# Fitting an antibody to a charged face of glyoxalase

This site on a bacterial glyoxalase poses a mixed chemical problem. Arginines, lysines and aspartates lie beside aromatic rings, so an antibody must cover nonpolar surface while compensating the charges it shields from water. The structures and binding effects described here are predictions, not measurements.

Target: MMKIDHVAIIVDDPEAAAKWYIEKFGAELIYADSTWAFIEFENVKLAFVVKGQHPTHLAFETTQFAEDDRVKKHRDGSESVYRRDPWGNFYELIRYNE

Starting antibody Fv: VH: EVQLVESGGGLVQPGKSLKLSCEASGFNMIHFDLHWVRQAPGRGLESVAYIGEVASDTKYADAVKGRFTVSRDNAKNLLFLQMNILKSEDTAMYYCAREIWNILYWGQGTMVTVSS VL: DIQMTQSPSSLPASLGDRVTINCQASQDIRDNLNWYQQKPGKAPKLLIYYAEFLKDGVPSRFSGSGSGRDSSFTISSLESEDIGSYYCQQGQESLVTFGPGTKLEIK

Here is the predicted structure of the unmutated complex.
Amino acid sequence: MMKIDHVAIIVDDPEAAAKWYIEKFGAELIYADSTWAFIEFENVKLAFVVKGQHPTHLAFETTQFAEDDRVKKHRDGSESVYRRDPWGNFYELIRYNE
Amino acid sequence: EVQLVESGGGLVQPGKSLKLSCEASGFNMIHFDLHWVRQAPGRGLESVAYIGEVASDTKYADAVKGRFTVSRDNAKNLLFLQMNILKSEDTAMYYCAREIWNILYWGQGTMVTVSS
Amino acid sequence: DIQMTQSPSSLPASLGDRVTINCQASQDIRDNLNWYQQKPGKAPKLLIYYAEFLKDGVPSRFSGSGSGRDSSFTISSLESEDIGSYYCQQGQESLVTFGPGTKLEIK
Repeated sequence: MMKIDHVAIIVDDPEAAAKWYIEKFGAELIYADSTWAFIEFENVKLAFVVKGQHPTHLAFETTQFAEDDRVKKHRDGSESVYRRDPWGNFYELIRYNE
Repeated sequence: EVQLVESGGGLVQPGKSLKLSCEASGFNMIHFDLHWVRQAPGRGLESVAYIGEVASDTKYADAVKGRFTVSRDNAKNLLFLQMNILKSEDTAMYYCAREIWNILYWGQGTMVTVSS
Repeated sequence: DIQMTQSPSSLPASLGDRVTINCQASQDIRDNLNWYQQKPGKAPKLLIYYAEFLKDGVPSRFSGSGSGRDSSFTISSLESEDIGSYYCQQGQESLVTFGPGTKLEIK
């Protein structure tokens, strides 16, 4: 059974959206700037992304990728694979190392 | 608004060096993989170089290996292409591109002409 | 490197025609295949991503299909503004590669 790591939704002002959601529902701020923001609820993270820069998506935590996956390395040491489901929705497979 | 603007192109003699720059605005370059792609006059598109979010993660087309070096300065939102030992076949429009989820989004290009 | 081929290289067609451009990869690229339109003197513009999905604002007469090694791009009814060059591009590897292009001309 895989864990959902985060959900990303599109907003026009990521910093403002993060503040609004924290005030409205309670969450911890992970990161925010003018292009994206990231907050953490008890059970899941929520990302705010700007239209035309990142798509809306679900991200699933994994420990393994397929042999032929194109693995993207991130500066925090995590790794991702980007895919589409059969209905055209974006999703991400993410692996944390360490 | 999101923009990529290339600069540093021009006329240069074979065997010489040239450094191209690409300035990103409207987004934080640190979060994206970046590319240089070129197009010789009347020809198709040819990938030149790739640099990952982790700057040591680089790849080069065989035609430029050992001669070209891609680098990034995330603090200044700049991407670079150092081109050494230029040849006439390096004559092309050079585009920088940012990658979003395996999809390229292009700048306007800068022309490099290698001719004696 | 994943090598891309594309046919035809030149495609003269009449307004209103249905036109199809084919693209083939040297190995399995799943659906990591994009289509770009390039007008003379301009940077390429994304039309289709992940083989079949239309970029926002692209007319519905454009479509794409395919997976694995074989993909195709179709214009259902050619319009005069569709003149230009068309390129497929694989995103399966970090160093991306392009098809050689198809020059679409109105007769």

Numbering is sequential along each chain, rather than by an antibody scheme. Antibody residues are labelled heavy or light, and all others belong to the target.

## 1. Heavy I30V and I100V

Heavy Ile30 rests on Arg75, and heavy Ile100 on Gln53. The predicted outcome of shortening both is no real change in binding, so the starting design stays.

Heavy Val30 keeps its contact, while heavy Val100 only grazes Gln53 and Pro55. The extra carbons apparently contribute little.

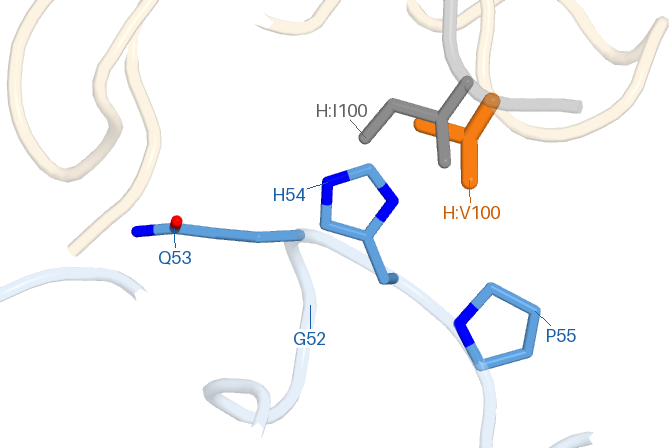
Heavy I100V near Gly52, Gln53, His54 and Pro55, with the old side chain gray, the new one orange and target residues blue. The close-ups each come from a single predicted structure, whose polar contacts are dashed; the text goes by what most predictions agree on, which may be fewer bonds.

## 2. Heavy F32E and light N32Y

Heavy Phe32 lies against His54, while light Asn32 has no steady partner. This mutant is predicted to outbind the starting design and is carried forward.

Light Tyr32 meets Tyr82 and hydrogen-bonds to its backbone, whereas heavy Glu32 merely brushes Lys72. The tyrosine's reach may help, but neither substitution is tested alone.

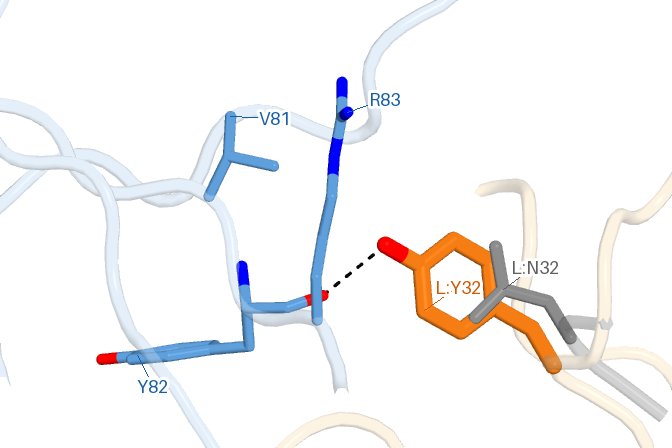
Light N32Y beside Val81, Tyr82 and Arg83.

## 3. Heavy E32L and light Y50K

Heavy Glu32 hardly reaches Lys72, while light Tyr50 covers Arg84 and Phe90. Relative to the best design so far, these substitutions make a poorer predicted binder and are dropped.

Both new side chains make only glancing contact, and light Tyr32 loses its hydrogen bond. Trading a ring for a positive charge near Arg84 is a plausible cost.

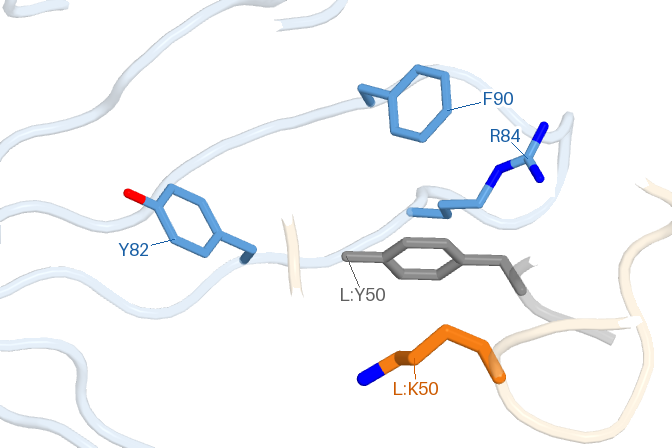
Light Y50K with Tyr82, Arg84 and Phe90.

## 4. Heavy N28Q and V54Y

Heavy Asn28 hydrogen-bonds to Tyr31 and Asp33, and heavy Val54 touches Lys73. In modelled binding, the pair is a step backward and is discarded.

Heavy Gln28 and heavy Tyr54 scarcely engage those partners, suggesting that the longer side chains fit less well.

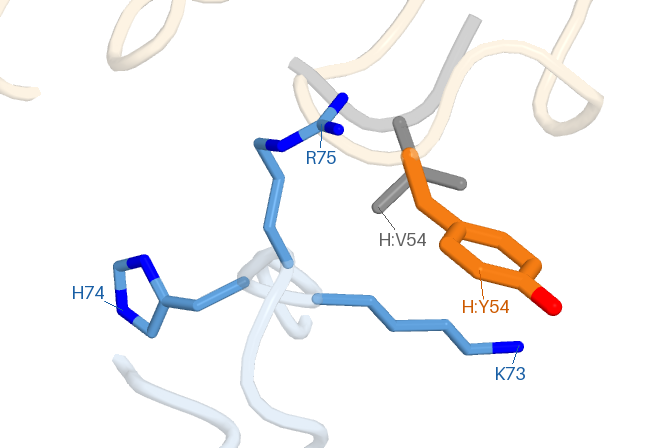
Heavy V54Y beside Lys73, His74 and Arg75.

## 5. Heavy I30K, light Y49D and light E93S

Heavy Ile30 contacts Arg75, light Tyr49 in the framework meets Phe90, and the backbone of light Glu93 bonds to Arg70. The computed outcome is a gain in binding, and all three substitutions are kept.

Heavy Lys30 still touches Arg75, despite their like charges, and adds a salt bridge to Asp33 and a hydrogen bond to Tyr31. Light Asp49 pairs with Arg84, and light Ser93 preserves the backbone bond. The new charge pairs may explain the gain.

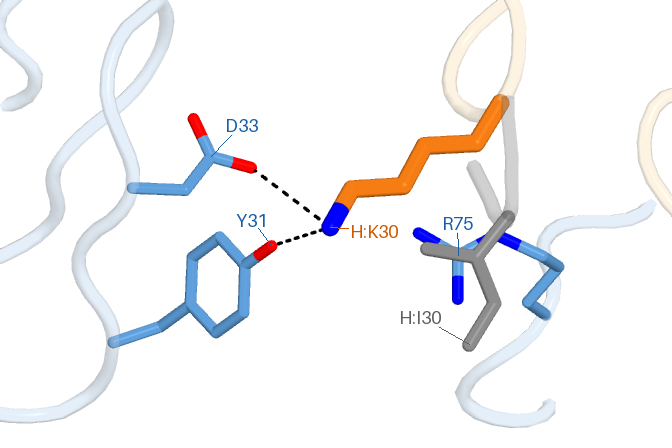
Heavy I30K among Tyr31, Asp33 and Arg75.

## 6. Heavy E99D and W101F

In CDR-H3, heavy Glu99 pairs with Arg70 and Lys72. Heavy Trp101 sits against His54, Pro55, His57, Tyr82, Phe90 and Tyr91. The mutant is expected to outbind the best design so far and replaces it.

Heavy Asp99 retains Arg70. Heavy Phe101 gives up Tyr91 and the tryptophan's hydrogen bonds but holds the rest of this ring-rich patch. The smaller pair may settle more easily, though their effects cannot be separated.

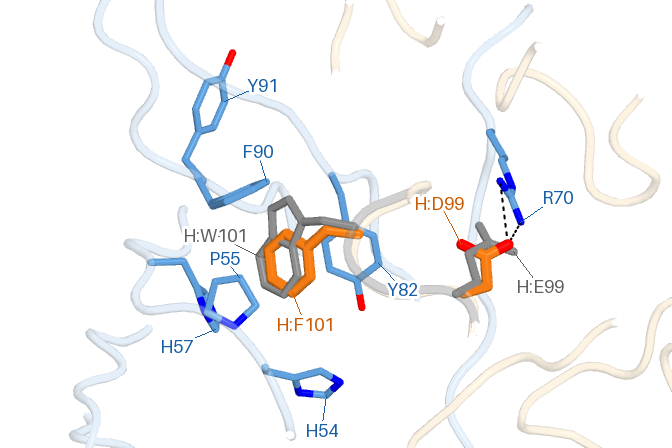
Heavy W101F and E99D with His54, Pro55, His57, Arg70, Tyr82, Phe90 and Tyr91.

## 7. Light D49Y and Q92L

Light Asp49 pairs with Arg84, and light Gln92 bonds to the backbone of Asp68. These substitutions make the antibody a poorer predicted binder and are not retained.

Light Tyr49 hydrogen-bonds to Arg84 and regains Phe90, while light Leu92 makes little contact. The added packing probably cannot repay the lost salt bridge and Asp68 bond.

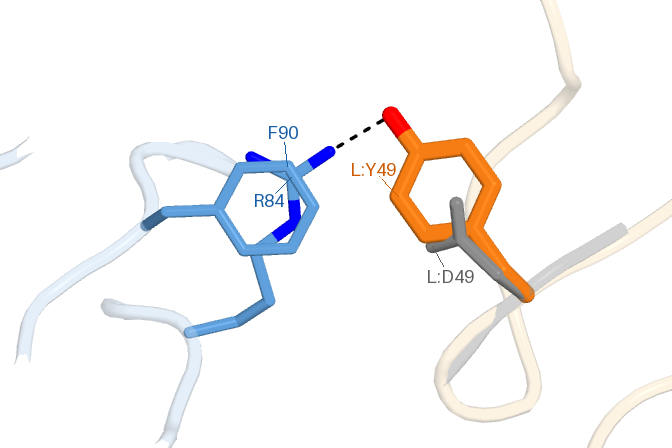
Light D49Y beside Arg84 and Phe90.

## 8. Heavy F101V and light F53L

Heavy Phe101 occupies the ring-rich patch, and light Phe53 lies over Arg84, Trp87 and Gly88. In predicted binding, this mutant is a large step backward and is dropped.

Heavy Val101 loses His57 and Phe90, and light Leu53 shifts onto Phe90. Removing both rings likely leaves the surface poorly filled.

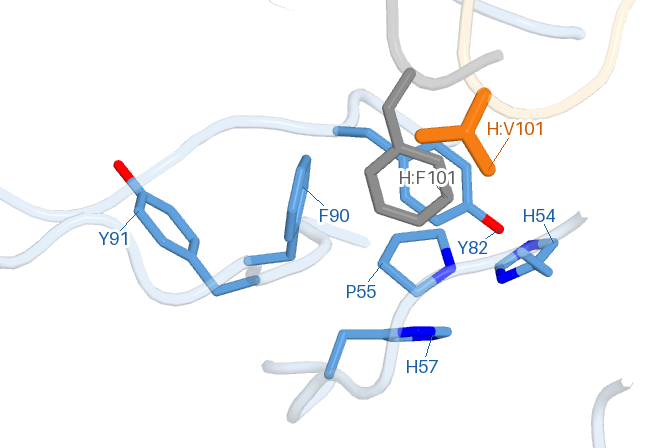
Heavy F101V facing His54, Pro55, His57, Tyr82 and Phe90.

## 9. Heavy R98Y and F101L

Heavy Arg98 bonds to the backbone of Gly52, and the contacts of heavy Phe101 include His57. The modelled outcome is a loss of binding, so neither substitution stays.

Heavy Tyr98 keeps the bond, but heavy Leu101 misses His57. Leucine may be a poor stand-in for a flat ring, although losing the arginine could also matter.

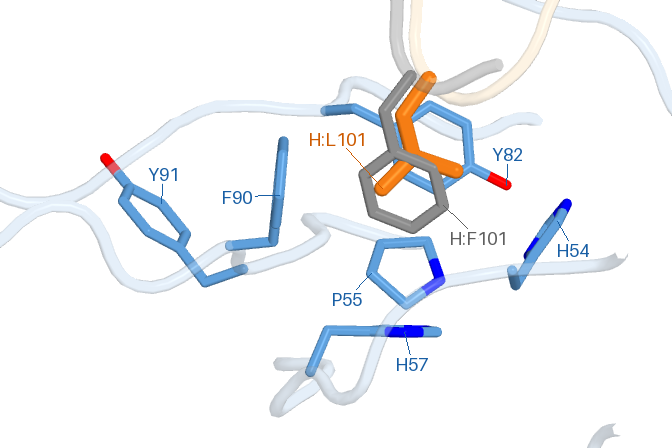
Heavy F101L among His54, Pro55, His57, Tyr82 and Phe90.

## 10. Heavy E32L and light R30K

Heavy Glu32 now hydrogen-bonds to Gln53. Light Arg30 pairs with Asp68 and Asp69 but sits near Arg83. The mutant is predicted to outbind the best design so far and takes its place.

Heavy Leu32 makes only faint contact. Light Lys30 keeps Asp68 and no longer crowds Arg83, which gains a salt bridge with light Asp31. Reduced repulsion is a possible reason. Heavy E32L also appears in mutant 3, so it does not decide the outcome alone.

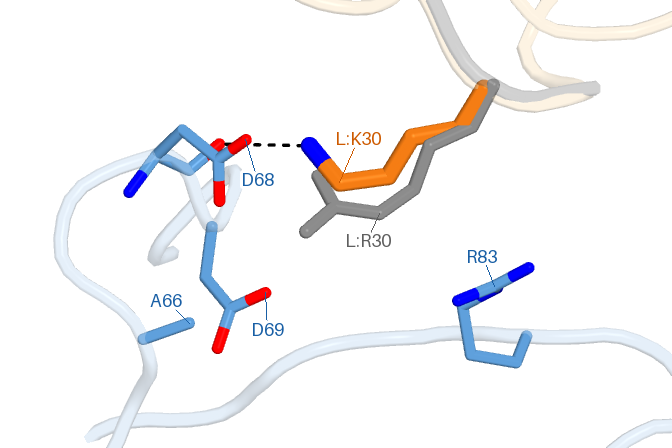
Light R30K near Ala66, Asp68, Asp69 and Arg83.

## 11. Heavy K30I and light S93R

Heavy Lys30 engages Tyr31, Asp33 and Arg75, while light Ser93 skims Arg70. The substitutions make an equivalent binder in the prediction and are not adopted.

Heavy Ile30 keeps only Arg75, and light Arg93 bonds to Arg70 through its own backbone. Either the changes offset each other or the lysine's salt bridge matters less than it appears to.

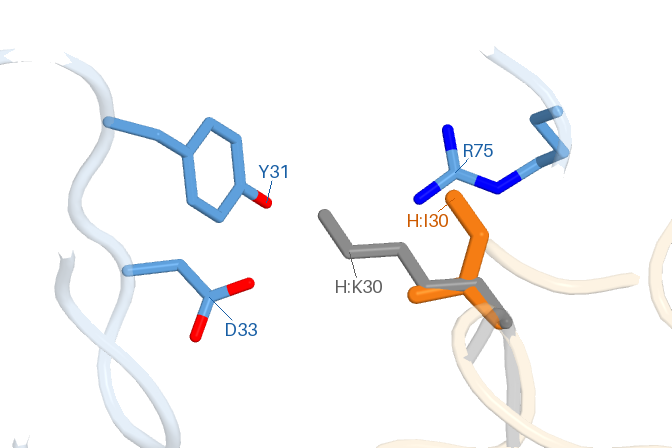
Heavy K30I with Tyr31, Asp33 and Arg75.

## 12. Heavy F101Y and light F53L

Heavy Phe101 spans the patch from His54 to Phe90, and light Phe53 touches Arg84 and Gly88. Computed binding takes a step backward, and the mutant is set aside.

Heavy Tyr101 hydrogen-bonds to His57 but loses His54, while light Leu53 keeps both partners. The hydroxyl may displace the ring, though the leucine could share the cost.

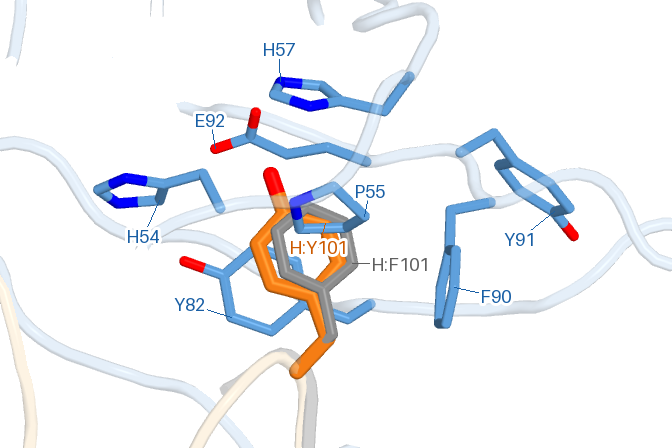
Heavy F101Y near His54, Pro55, His57, Tyr82 and Phe90.

## 13. Heavy L32V and F101P

Heavy Leu32 brushes Gln53, His54 and Lys72, and heavy Phe101 fills the ring-rich patch. The predicted outcome is a large loss of binding, and both substitutions are rejected.

Heavy Val32 remains peripheral, heavy Pro101 misses His57, and CDR-H1 loses bonds to Tyr31 and Thr35. Proline probably offers too little surface and may distort CDR-H3.

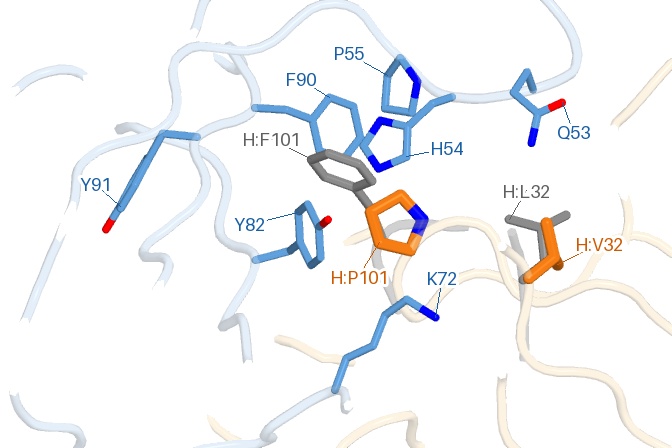
Heavy F101P and L32V with Gln53, His54, Pro55, Lys72, Tyr82 and Phe90.

## 14. Heavy N28T and light Y32D

Heavy Asn28 bonds to Asp33, Thr35 and Gln53. Light Tyr32 lies against Arg70 and Arg83 and bonds to the Tyr82 backbone. The mutant is expected to underperform the best design so far and is dropped.

Heavy Thr28 loses Asp33, and light Asp32 finds no steady partner. Even near arginines, an acid presumably helps little if it cannot reach them.

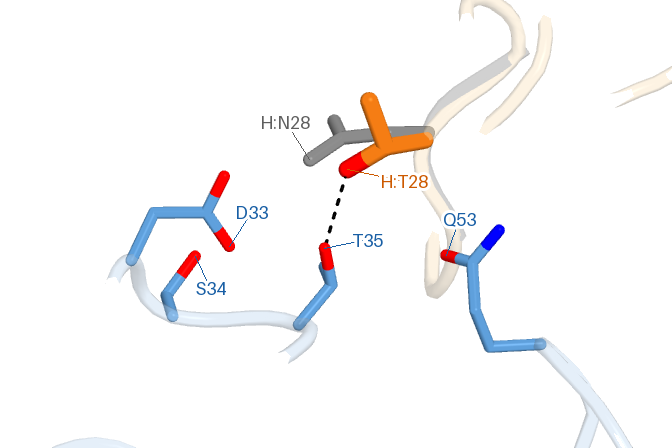
Heavy N28T beside Asp33, Ser34, Thr35 and Gln53.

## 15. Heavy H31S, heavy E53D and light D49E

Heavy His31 contacts Tyr31, Asp33, Trp36, Gln53 and Lys72. Heavy Glu53 engages Lys72, His74 and Arg75, and light Asp49 pairs with Arg84. Together the substitutions make a far poorer predicted binder, and none is kept.

Heavy Ser31 retains only its backbone bond to Lys72, and heavy Asp53 holds only Arg75. Light Glu49 preserves its salt bridge, so the shortened heavy-chain residues seem the likelier cause.

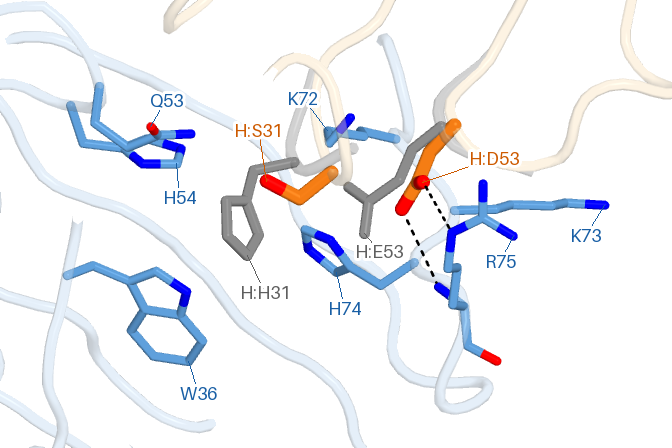
Heavy E53D and H31S with Trp36, Gln53, Lys72, His74 and Arg75.

## 16. Heavy K30S and F101P

Heavy Lys30 reaches Tyr31, Asp33 and Arg75, while heavy Phe101 covers the ring-rich patch. In modelled binding, this pair is a step backward and is discarded.

Heavy Ser30 bonds only to Arg75, and heavy Pro101 again misses His57. Loss of the aromatic ring is a likely cost, but the contacts do not clearly explain why mutant 13 fares worse.

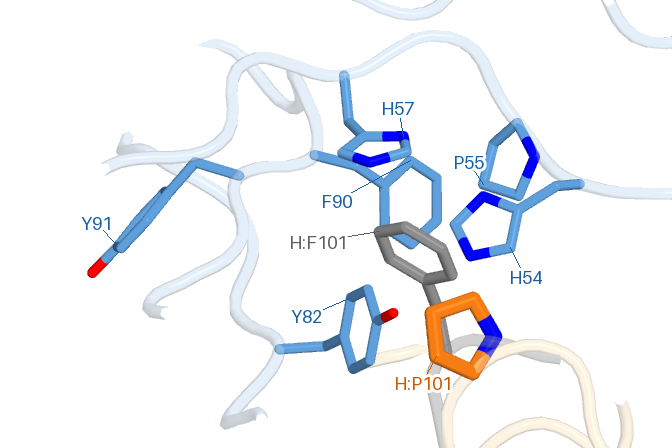
Heavy F101P facing His54, Pro55, His57, Tyr82 and Phe90.

## What the predictions favor

Mutant 10 is the overall best, with a confidently modelled interface and far better predicted binding than the start. It carries heavy I30K, F32L, E99D and W101F, and light R30K, N32Y, Y49D and E93S.

Final design: VH: EVQLVESGGGLVQPGKSLKLSCEASGFNMKHLDLHWVRQAPGRGLESVAYIGEVASDTKYADAVKGRFTVSRDNAKNLLFLQMNILKSEDTAMYYCARDIFNILYWGQGTMVTVSS VL: DIQMTQSPSSLPASLGDRVTINCQASQDIKDYLNWYQQKPGKAPKLLIDYAEFLKDGVPSRFSGSGSGRDSSFTISSLESEDIGSYYCQQGQSSLVTFGPGTKLEIK

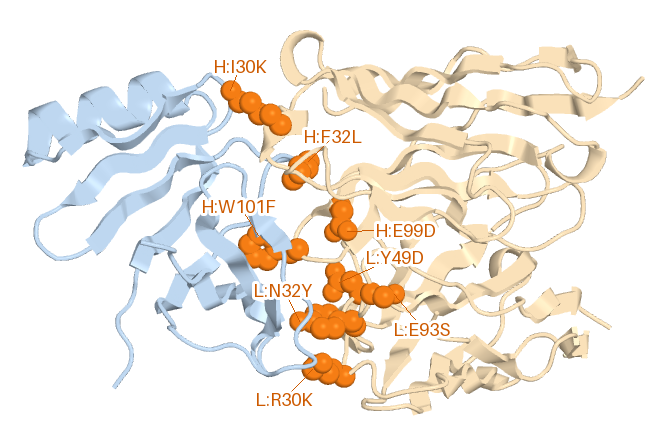
The final complex, with the target pale blue, the antibody pale orange and side chains that differ from the start as orange spheres.

Because the substitutions come in groups, each preference is an inference. The predictions favor phenylalanine at heavy 101, touching both His54 and His57, with aromatic rings at light 32, 50 and 53 along Tyr82, Arg83 and Arg84.

Around these rings, they favor acids that reach basic partners: heavy Glu53 for Lys72 and Arg75, heavy Asp99 for Arg70, and light Asp49 for Arg84. Heavy Asn28, heavy His31 and light Gln92 supply hydrogen bonds, and light Lys30 suits Asp68. Heavy 30 and light 93 appear more tolerant.

The predictions argue against aliphatic residues or proline at heavy 101, stripping away the light-chain rings at 32, 50 and 53, shortening heavy 31 and 53 together, and crowding Arg83 with positive charge.